Designing a minibinder against a Pleomorphomonas peptidase

The target was a transglutaminase-like cysteine peptidase from Pleomorphomonas, possibly a single domain of the full protein.

Target sequence: MSASLALIAGLTAAMYTVAPTGWYRLCSDDPAQCRPVTGTMPDLGEVDAVNRLINDRMRPQAEANGADVWKVGGLKGDCEDYALAKRDLLLRYGVGSAYARMAVGMTAAGDSHAVLIVTTTAGLYVLDNLQQRVVPLARSTMQITAIQSPFDPRLWIKDAR

Starting binder sequence: MEVDFSKLSEEERELLEKLRDYFKERAGSIKTPDDYSRVLKAFYEKEGVDYDSVSPEFFEAAAKVWFEEVGGEEIFKAFL

Folding the sequences together gives this model.
Amino acid sequence: MSASLALIAGLTAAMYTVAPTGWYRLCSDDPAQCRPVTGTMPDLGEVDAVNRLINDRMRPQAEANGADVWKVGGLKGDCEDYALAKRDLLLRYGVGSAYARMAVGMTAAGDSHAVLIVTTTAGLYVLDNLQQRVVPLARSTMQITAIQSPFDPRLWIKDAR
Amino acid sequence: MEVDFSKLSEEERELLEKLRDYFKERAGSIKTPDDYSRVLKAFYEKEGVDYDSVSPEFFEAAAKVWFEEVGGEEIFKAFL
Repeated sequence: MSASLALIAGLTAAMYTVAPTGWYRLCSDDPAQCRPVTGTMPDLGEVDAVNRLINDRMRPQAEANGADVWKVGGLKGDCEDYALAKRDLLLRYGVGSAYARMAVGMTAAGDSHAVLIVTTTAGLYVLDNLQQRVVPLARSTMQITAIQSPFDPRLWIKDAR
Repeated sequence: MEVDFSKLSEEERELLEKLRDYFKERAGSIKTPDDYSRVLKAFYEKEGVDYDSVSPEFFEAAAKVWFEEVGGEEIFKAFL
């Protein structure tokens, strides 16, 4: 897979992409969110617990003022705010930033969406505010268009499938 | 995303050349994302550069140097 994927995807060309605007602003306002953090690969139980906790604790809020603001720590927010809260909590639990990666794209219905993708000891899982349970990446219906690089949270890469 | 070196300041271009040599000297020791982060932070500390304030243009240029010159491809495969 890896060698064939690299050849098919053309990984030697332009695999980097511009981060979402909200991510750049978050990095300016809260640089700690964008620093690479050394840590462990979590197990699935820990990840499932974080997904449930944040999904239960936060309430949905559509931004009435139209600002694309990515913020950590609120009790209300939209899909990216949920994903950021889950990421922050996992990092506080000692998970390395290489394993907890923001991703953006579209739902199966074509709506813009953001999730957290976590590398676990049981494989890659999606933490989604629209799903009670964590979902294996292979079973997710989301069309991911960009995901954070494991090398540094400030770098983003295309999904070149 | 394309790295455009013409958008780097003169100071940033000089810094990038130093970083290129720094990565080459340490290419064998960069095997994981944590290694990359550690080496880059050590470089910034040595040069008196604040990691948090590095321009996006420079940070992207640094990553390109690493992928194209020090062979970060193998680590990247592990995270696909």

All structures and binding effects here are model predictions, and experiments might show something different.

1. With Y51->R and D52->V, the binder was predicted to hold the target far less firmly. In the starting design, the binder's loop residue Y51 lay against target P36 and hydrogen-bonded to D152, while its backbone bonded to R154. Its neighbor D52 touched target P31 and formed a salt bridge with R35. The variant could not be placed reliably, so its contacts were unknown. Trading a negative charge for a positive one near two target arginines was a plausible cause, though the changes could not be judged separately. The starting design remained the parent sequence.

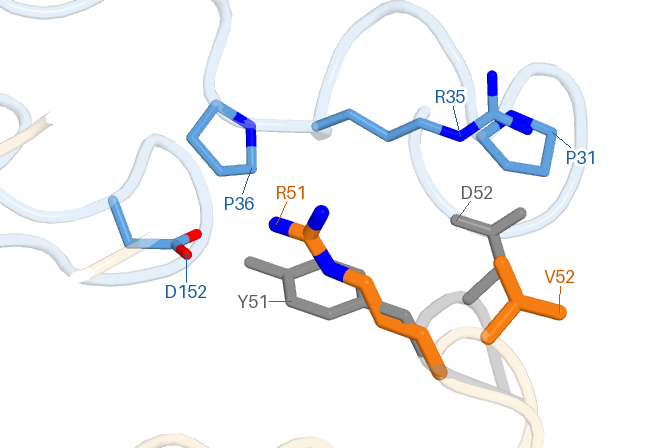
Y51->R and D52->V laid onto the earlier design's pose, with old side chains in gray, new ones in orange, and target P31, R35, P36 and D152 in blue. Throughout, dashed lines are the polar contacts of just the one model drawn; the text follows the consensus of the predictions, so the two can differ.

2. D34->P together with F67->S appeared, in the model, to impair binding. D34, in the binder's second helix, had rested against target T38, and F67, in the third helix, against the rings of target Y16 and F151. Again the model found no convincing placement. Proline can strain a helix, and serine offers little of phenylalanine's nonpolar surface, so either change could have been responsible. Neither was kept.

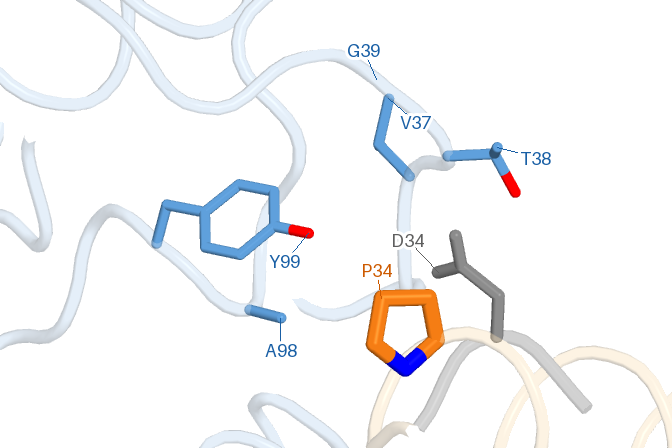
D34->P, shown with target V37, T38, G39, A98 and Y99.

3. The variant with F59->G and E60->A behaved as an improved binder in the predictions. In the binder's third helix, F59 had leaned on target D152, R154 and L155, while E60 only grazed Y24 and L155. Afterward, G59 just brushed L155, A60 sat against target Y16, and the binder had shifted its position. Its N-terminus now joined the interface: M1 made backbone hydrogen bonds with target T17 and V18, and E2 formed a salt bridge with K158. In exchange, binder A63 lost touch with target L155, and binder F67 with F151. Removing bulk may have let the binder settle into a better fit, though neither change could take the credit alone. This variant became the parent sequence.

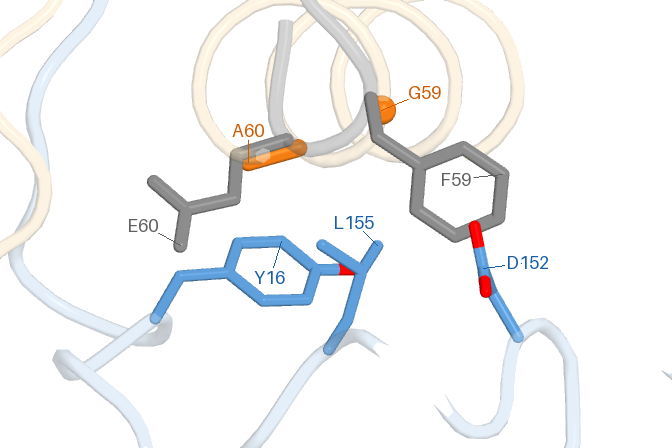
F59->G and E60->A, with the old binder laid onto the new pose, beside target Y16, D152 and L155.

4. L80->Y was a probable wash for predicted binding. The binder's last residue had made only glancing contact with target I157, whereas the tyrosine lay against both L7 and I157. Binder E2 also picked up target A14, but W66 lost contact with target F151, and F67 with M15. The gains and losses may simply have cancelled, and the parent sequence kept its leucine.

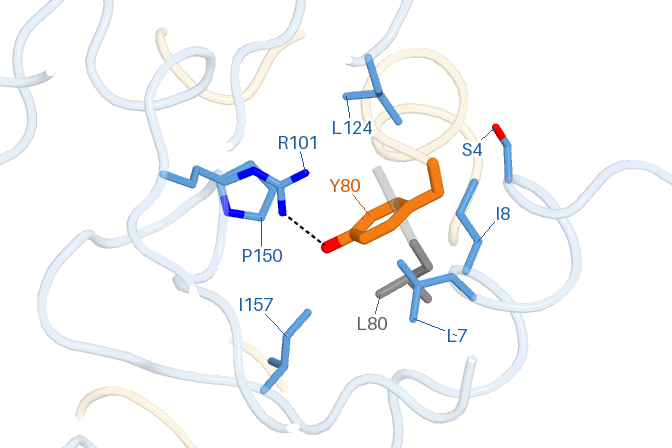
L80->Y, shown with target S4, L7, I8, R101, L124, P150 and I157.

5. When introduced into this binder, D34->T sharply impaired predicted binding. The aspartate had rested against target T38, and with threonine there the complex had no dependable arrangement. That modest contact did not explain so large an effect. Aspartate often stabilizes the first turn of a helix, so its role may have been partly structural, which would also fit the earlier proline variant. D34 stayed.

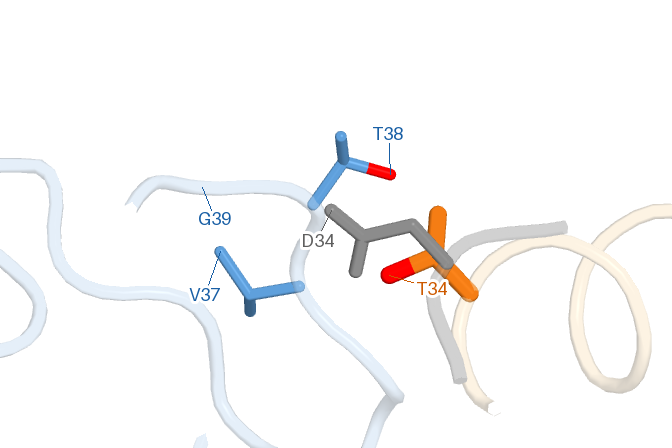
D34->T, shown with target V37, T38 and G39.

6. Given A61->I and F79->H, the model expected diminished binding. Position 61, in the binder's third helix, made no lasting contact with the target as either residue. F79, in the fourth helix, had lain against target R101 and P150 and made a backbone hydrogen bond to R101. The histidine gave these up and touched F151 instead. A smaller, more polar ring may have suited this spot less well, although an indirect effect of I61 could not be excluded. The parent sequence was unchanged.

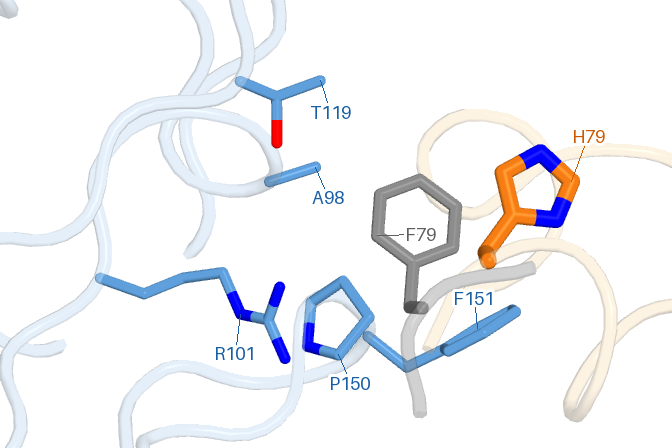
F79->H, shown with target A98, R101, T119, P150 and F151.

7. With A63->E, the binder was predicted to hold the target far more firmly. The alanine, in the third helix, had touched only target Y16. Glutamate reached farther, lying against Y16, F151 and L155 and hydrogen-bonding to Y16 and S149. Elsewhere, binder V3 paired its backbone with that of target Y16, and D34 bonded to the backbone of target G39, while P33 slipped off target P150. The new carboxylate sat close to target D152, a like charge, but the added bonds and snug fit apparently outweighed any repulsion. E63 was carried into the parent sequence.

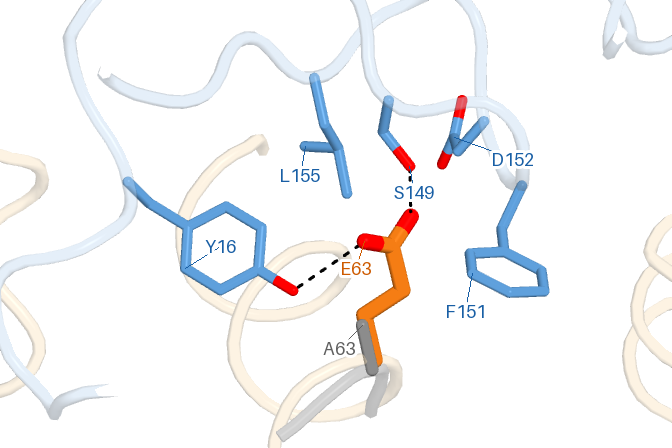
A63->E, shown with target Y16, S149, F151, D152 and L155.

8. E63->M appeared to impair modelled binding severely. Methionine still touched target Y16 and F151, but it lost the contact with L155 and the hydrogen bonds to Y16 and S149. It is roughly as long as glutamate and removed the like-charge pairing with target D152, so the result suggested that filling this space was not enough. The site seemed to need a good acceptor for the target's hydroxyl groups. E63 was retained.

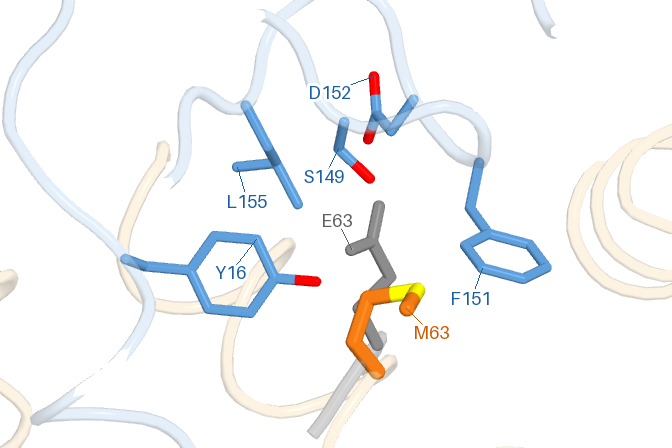
E63->M, shown with target Y16, S149, F151, D152 and L155.

9. The variant with Y36->M and A60->S behaved as a badly compromised binder in the model. Binder position 36, in the second helix, touched target F151 before and after, and position 60 likewise stayed against target Y16. The contacts therefore did not account for the drop. Losing an aromatic partner for F151, or putting a hydroxyl where a methyl group had met Y16, might have mattered. Both changes were dropped.

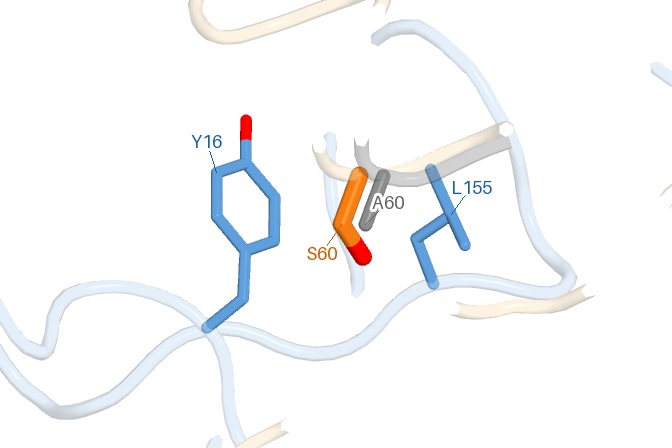
A60->S, shown with target Y16 and L155.

10. E63->R combined with F67->V was, by prediction, a probable impairment, and a large one. In the parent sequence, E63 hydrogen-bonded to target Y16 and S149, and F67 lay against target L11 and M15. No trustworthy complex emerged for the variant. Arginine might seem a natural partner for nearby target D152, but it is bulkier than glutamate and donates hydrogen bonds instead of accepting them. Valine, meanwhile, has less reach than phenylalanine and is less comfortable in a helix. Either could have done the damage, and neither was carried forward.

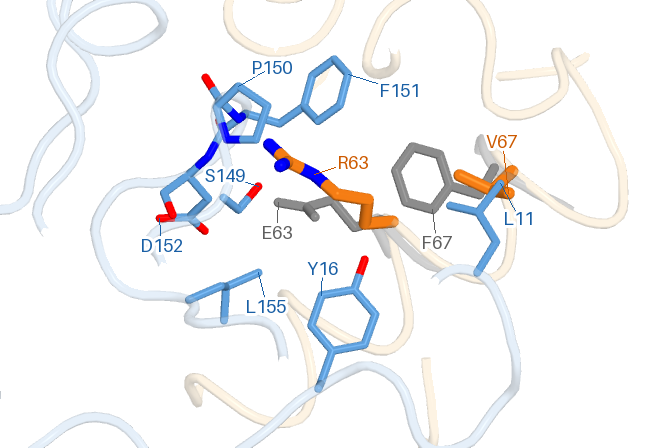
E63->R and F67->V laid onto the earlier design's pose, beside target L11, Y16, S149, P150, F151, D152 and L155.

11. When introduced on its own, D52->W greatly impaired predicted binding. The tryptophan spread from the binder's loop across target C27, P31, C34, R35 and R154, but it could not make the aspartate's salt bridge with R35. Neighboring Y51 also lost its contact with that arginine. The charge pair seemed to be worth more than a broader contact surface, a reading consistent with the first variant. The parent sequence kept D52.

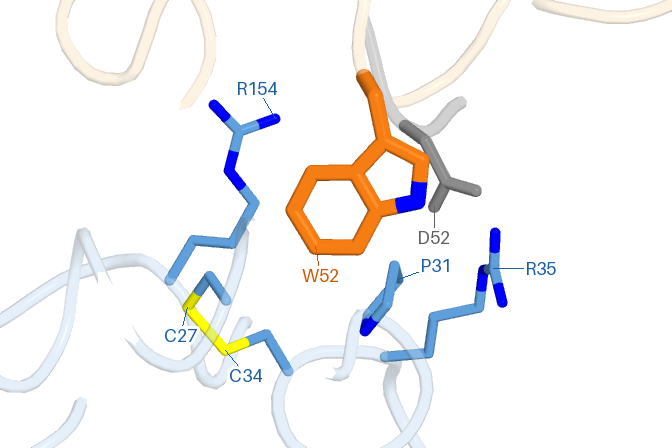
D52->W, shown with target C27, P31, C34, R35 and R154.

12. Given K64->R, the model expected essentially unaltered binding. The lysine, in the binder's third helix, had rested on target A13, while the arginine only skimmed T12 and Y16. Binder F79 also lost contact with target P150. Both side chains are long and positive, and neither formed a salt bridge with the target, which may explain the indifference. K64 was left in place.

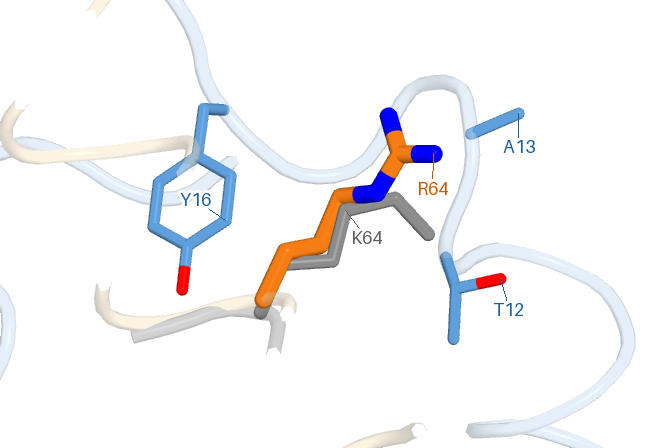
K64->R, shown with target T12, A13 and Y16.

13. With R38->E and P56->G, the binder was expected to hold the target more firmly. Position 38, in the binder's second helix, had no persistent target contact with either charge. P56, in the third helix, had grazed target Y24 and L155, and the glycine grazed only L155. Binder F67 gained contact with target T12, while D34 lost its hydrogen bond to target G39. These small differences did not explain the gain, which could have come from altered charge, a more flexible backbone, or both. The two changes entered the parent sequence together.

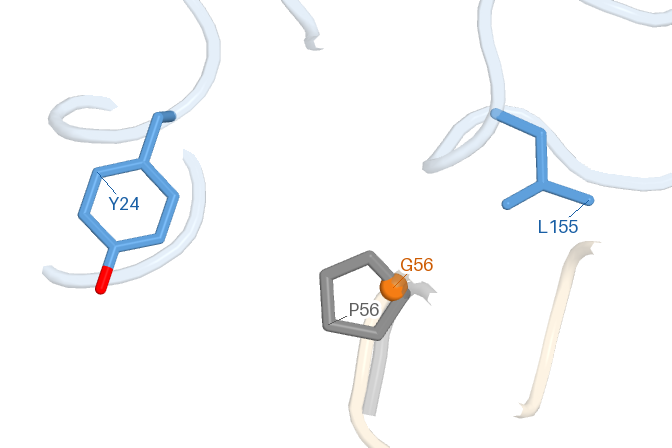
P56->G, shown with target Y24 and L155.

14. D52->R with L80->I appeared to weaken predicted binding considerably. D52 had touched target P31 and paired with R35, whereas the arginine made no stable contact with the target. At the binder's C-terminus, I80 stayed against target P150 but lacked the backbone hydrogen bond that L80 by now made to R101. Binder P33 regained target P150, but Y51 lost P36, F67 lost Y16, and I75 lost F151. Charge reversal beside R35 was the likelier culprit, since every replacement for D52 had fared badly, but the isoleucine could have contributed. The parent sequence was not replaced.

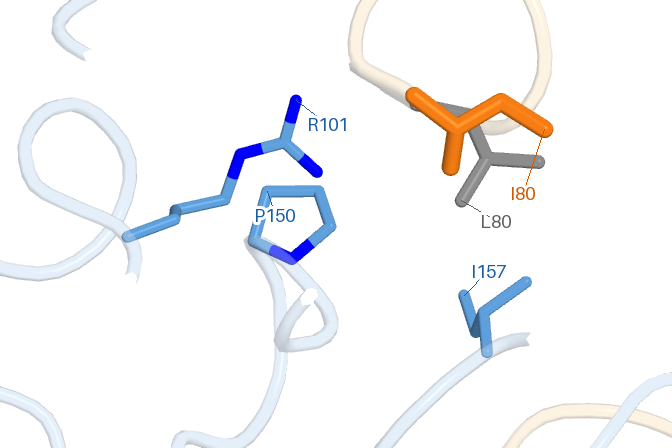
L80->I, shown with target R101, P150 and I157.

15. The variant with M1->F and L80->M behaved as a compromised binder in the predictions. At the binder's N-terminus, phenylalanine still touched target V18, but M1's backbone hydrogen bonds to T17 and V18 were gone. At the other end, M80 lay against target P150 and I157 without the backbone bond to R101. Side chains do not make these bonds directly, so the new ones may have nudged the chain ends out of alignment. Their separate effects were unknown, and neither was kept.

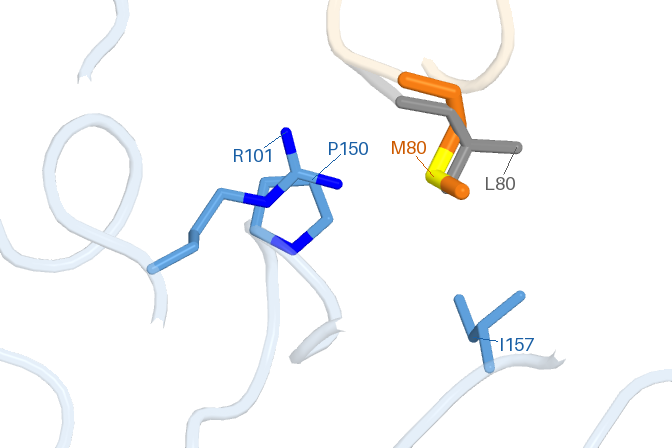
L80->M, shown with target R101, P150 and I157.

The best design overall was variant 13, which carried R38->E, P56->G, F59->G, E60->A and A63->E. It was predicted to bind far better than the starting design, and its interface was modelled with confidence.

Final binder sequence: MEVDFSKLSEEERELLEKLRDYFKERAGSIKTPDDYSEVLKAFYEKEGVDYDSVSGEFGAAAEKVWFEEVGGEEIFKAFL

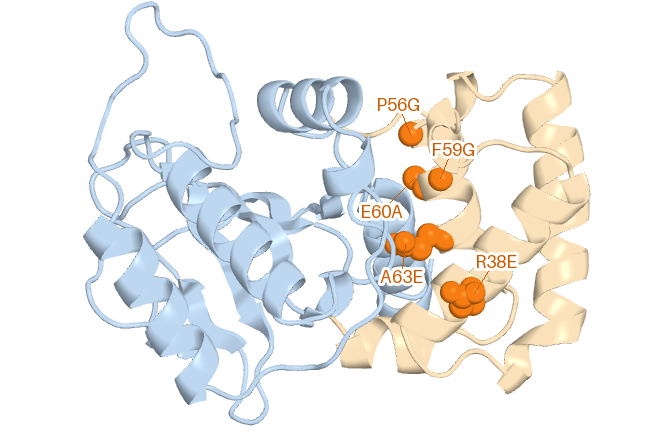
The whole final complex, with the target in pale blue, the binder in pale orange, and side chains that differ from the start as orange spheres.

For this target, the predictions most clearly favored acidic side chains in particular places: a glutamate at binder position 63, hydrogen-bonding to target Y16 and S149, and an aspartate at 52, pairing with target R35. They also preferred aspartate to threonine at 34, for less evident reasons.

The favored design surrounded target F151 with binder P33, Y36, W66, I75, F76 and F79, mostly aromatic or otherwise nonpolar residues. Binder F67 covered target T12, M15 and Y16, and Y51 linked the target's R35 and P36 to D152 and R154. Backbone hydrogen bonds held both ends, from binder M1 and V3 to target residues 16 to 18, and from L80 to R101. Small residues at binder positions 56, 59 and 60, along with E38, were favored too, though only tested in pairs. Arginine at 64 and tyrosine at 80 made little predicted difference.

The predictions argued against replacing the acids at 52 and 63 with nonpolar side chains, even when the substitute touched more of the target. With less certainty, because those changes came in pairs, they also disfavored arginine at either position, loss of the aromatics at 36, 51, 67 and 79, and changes that disturbed the backbone bonds at the chain ends.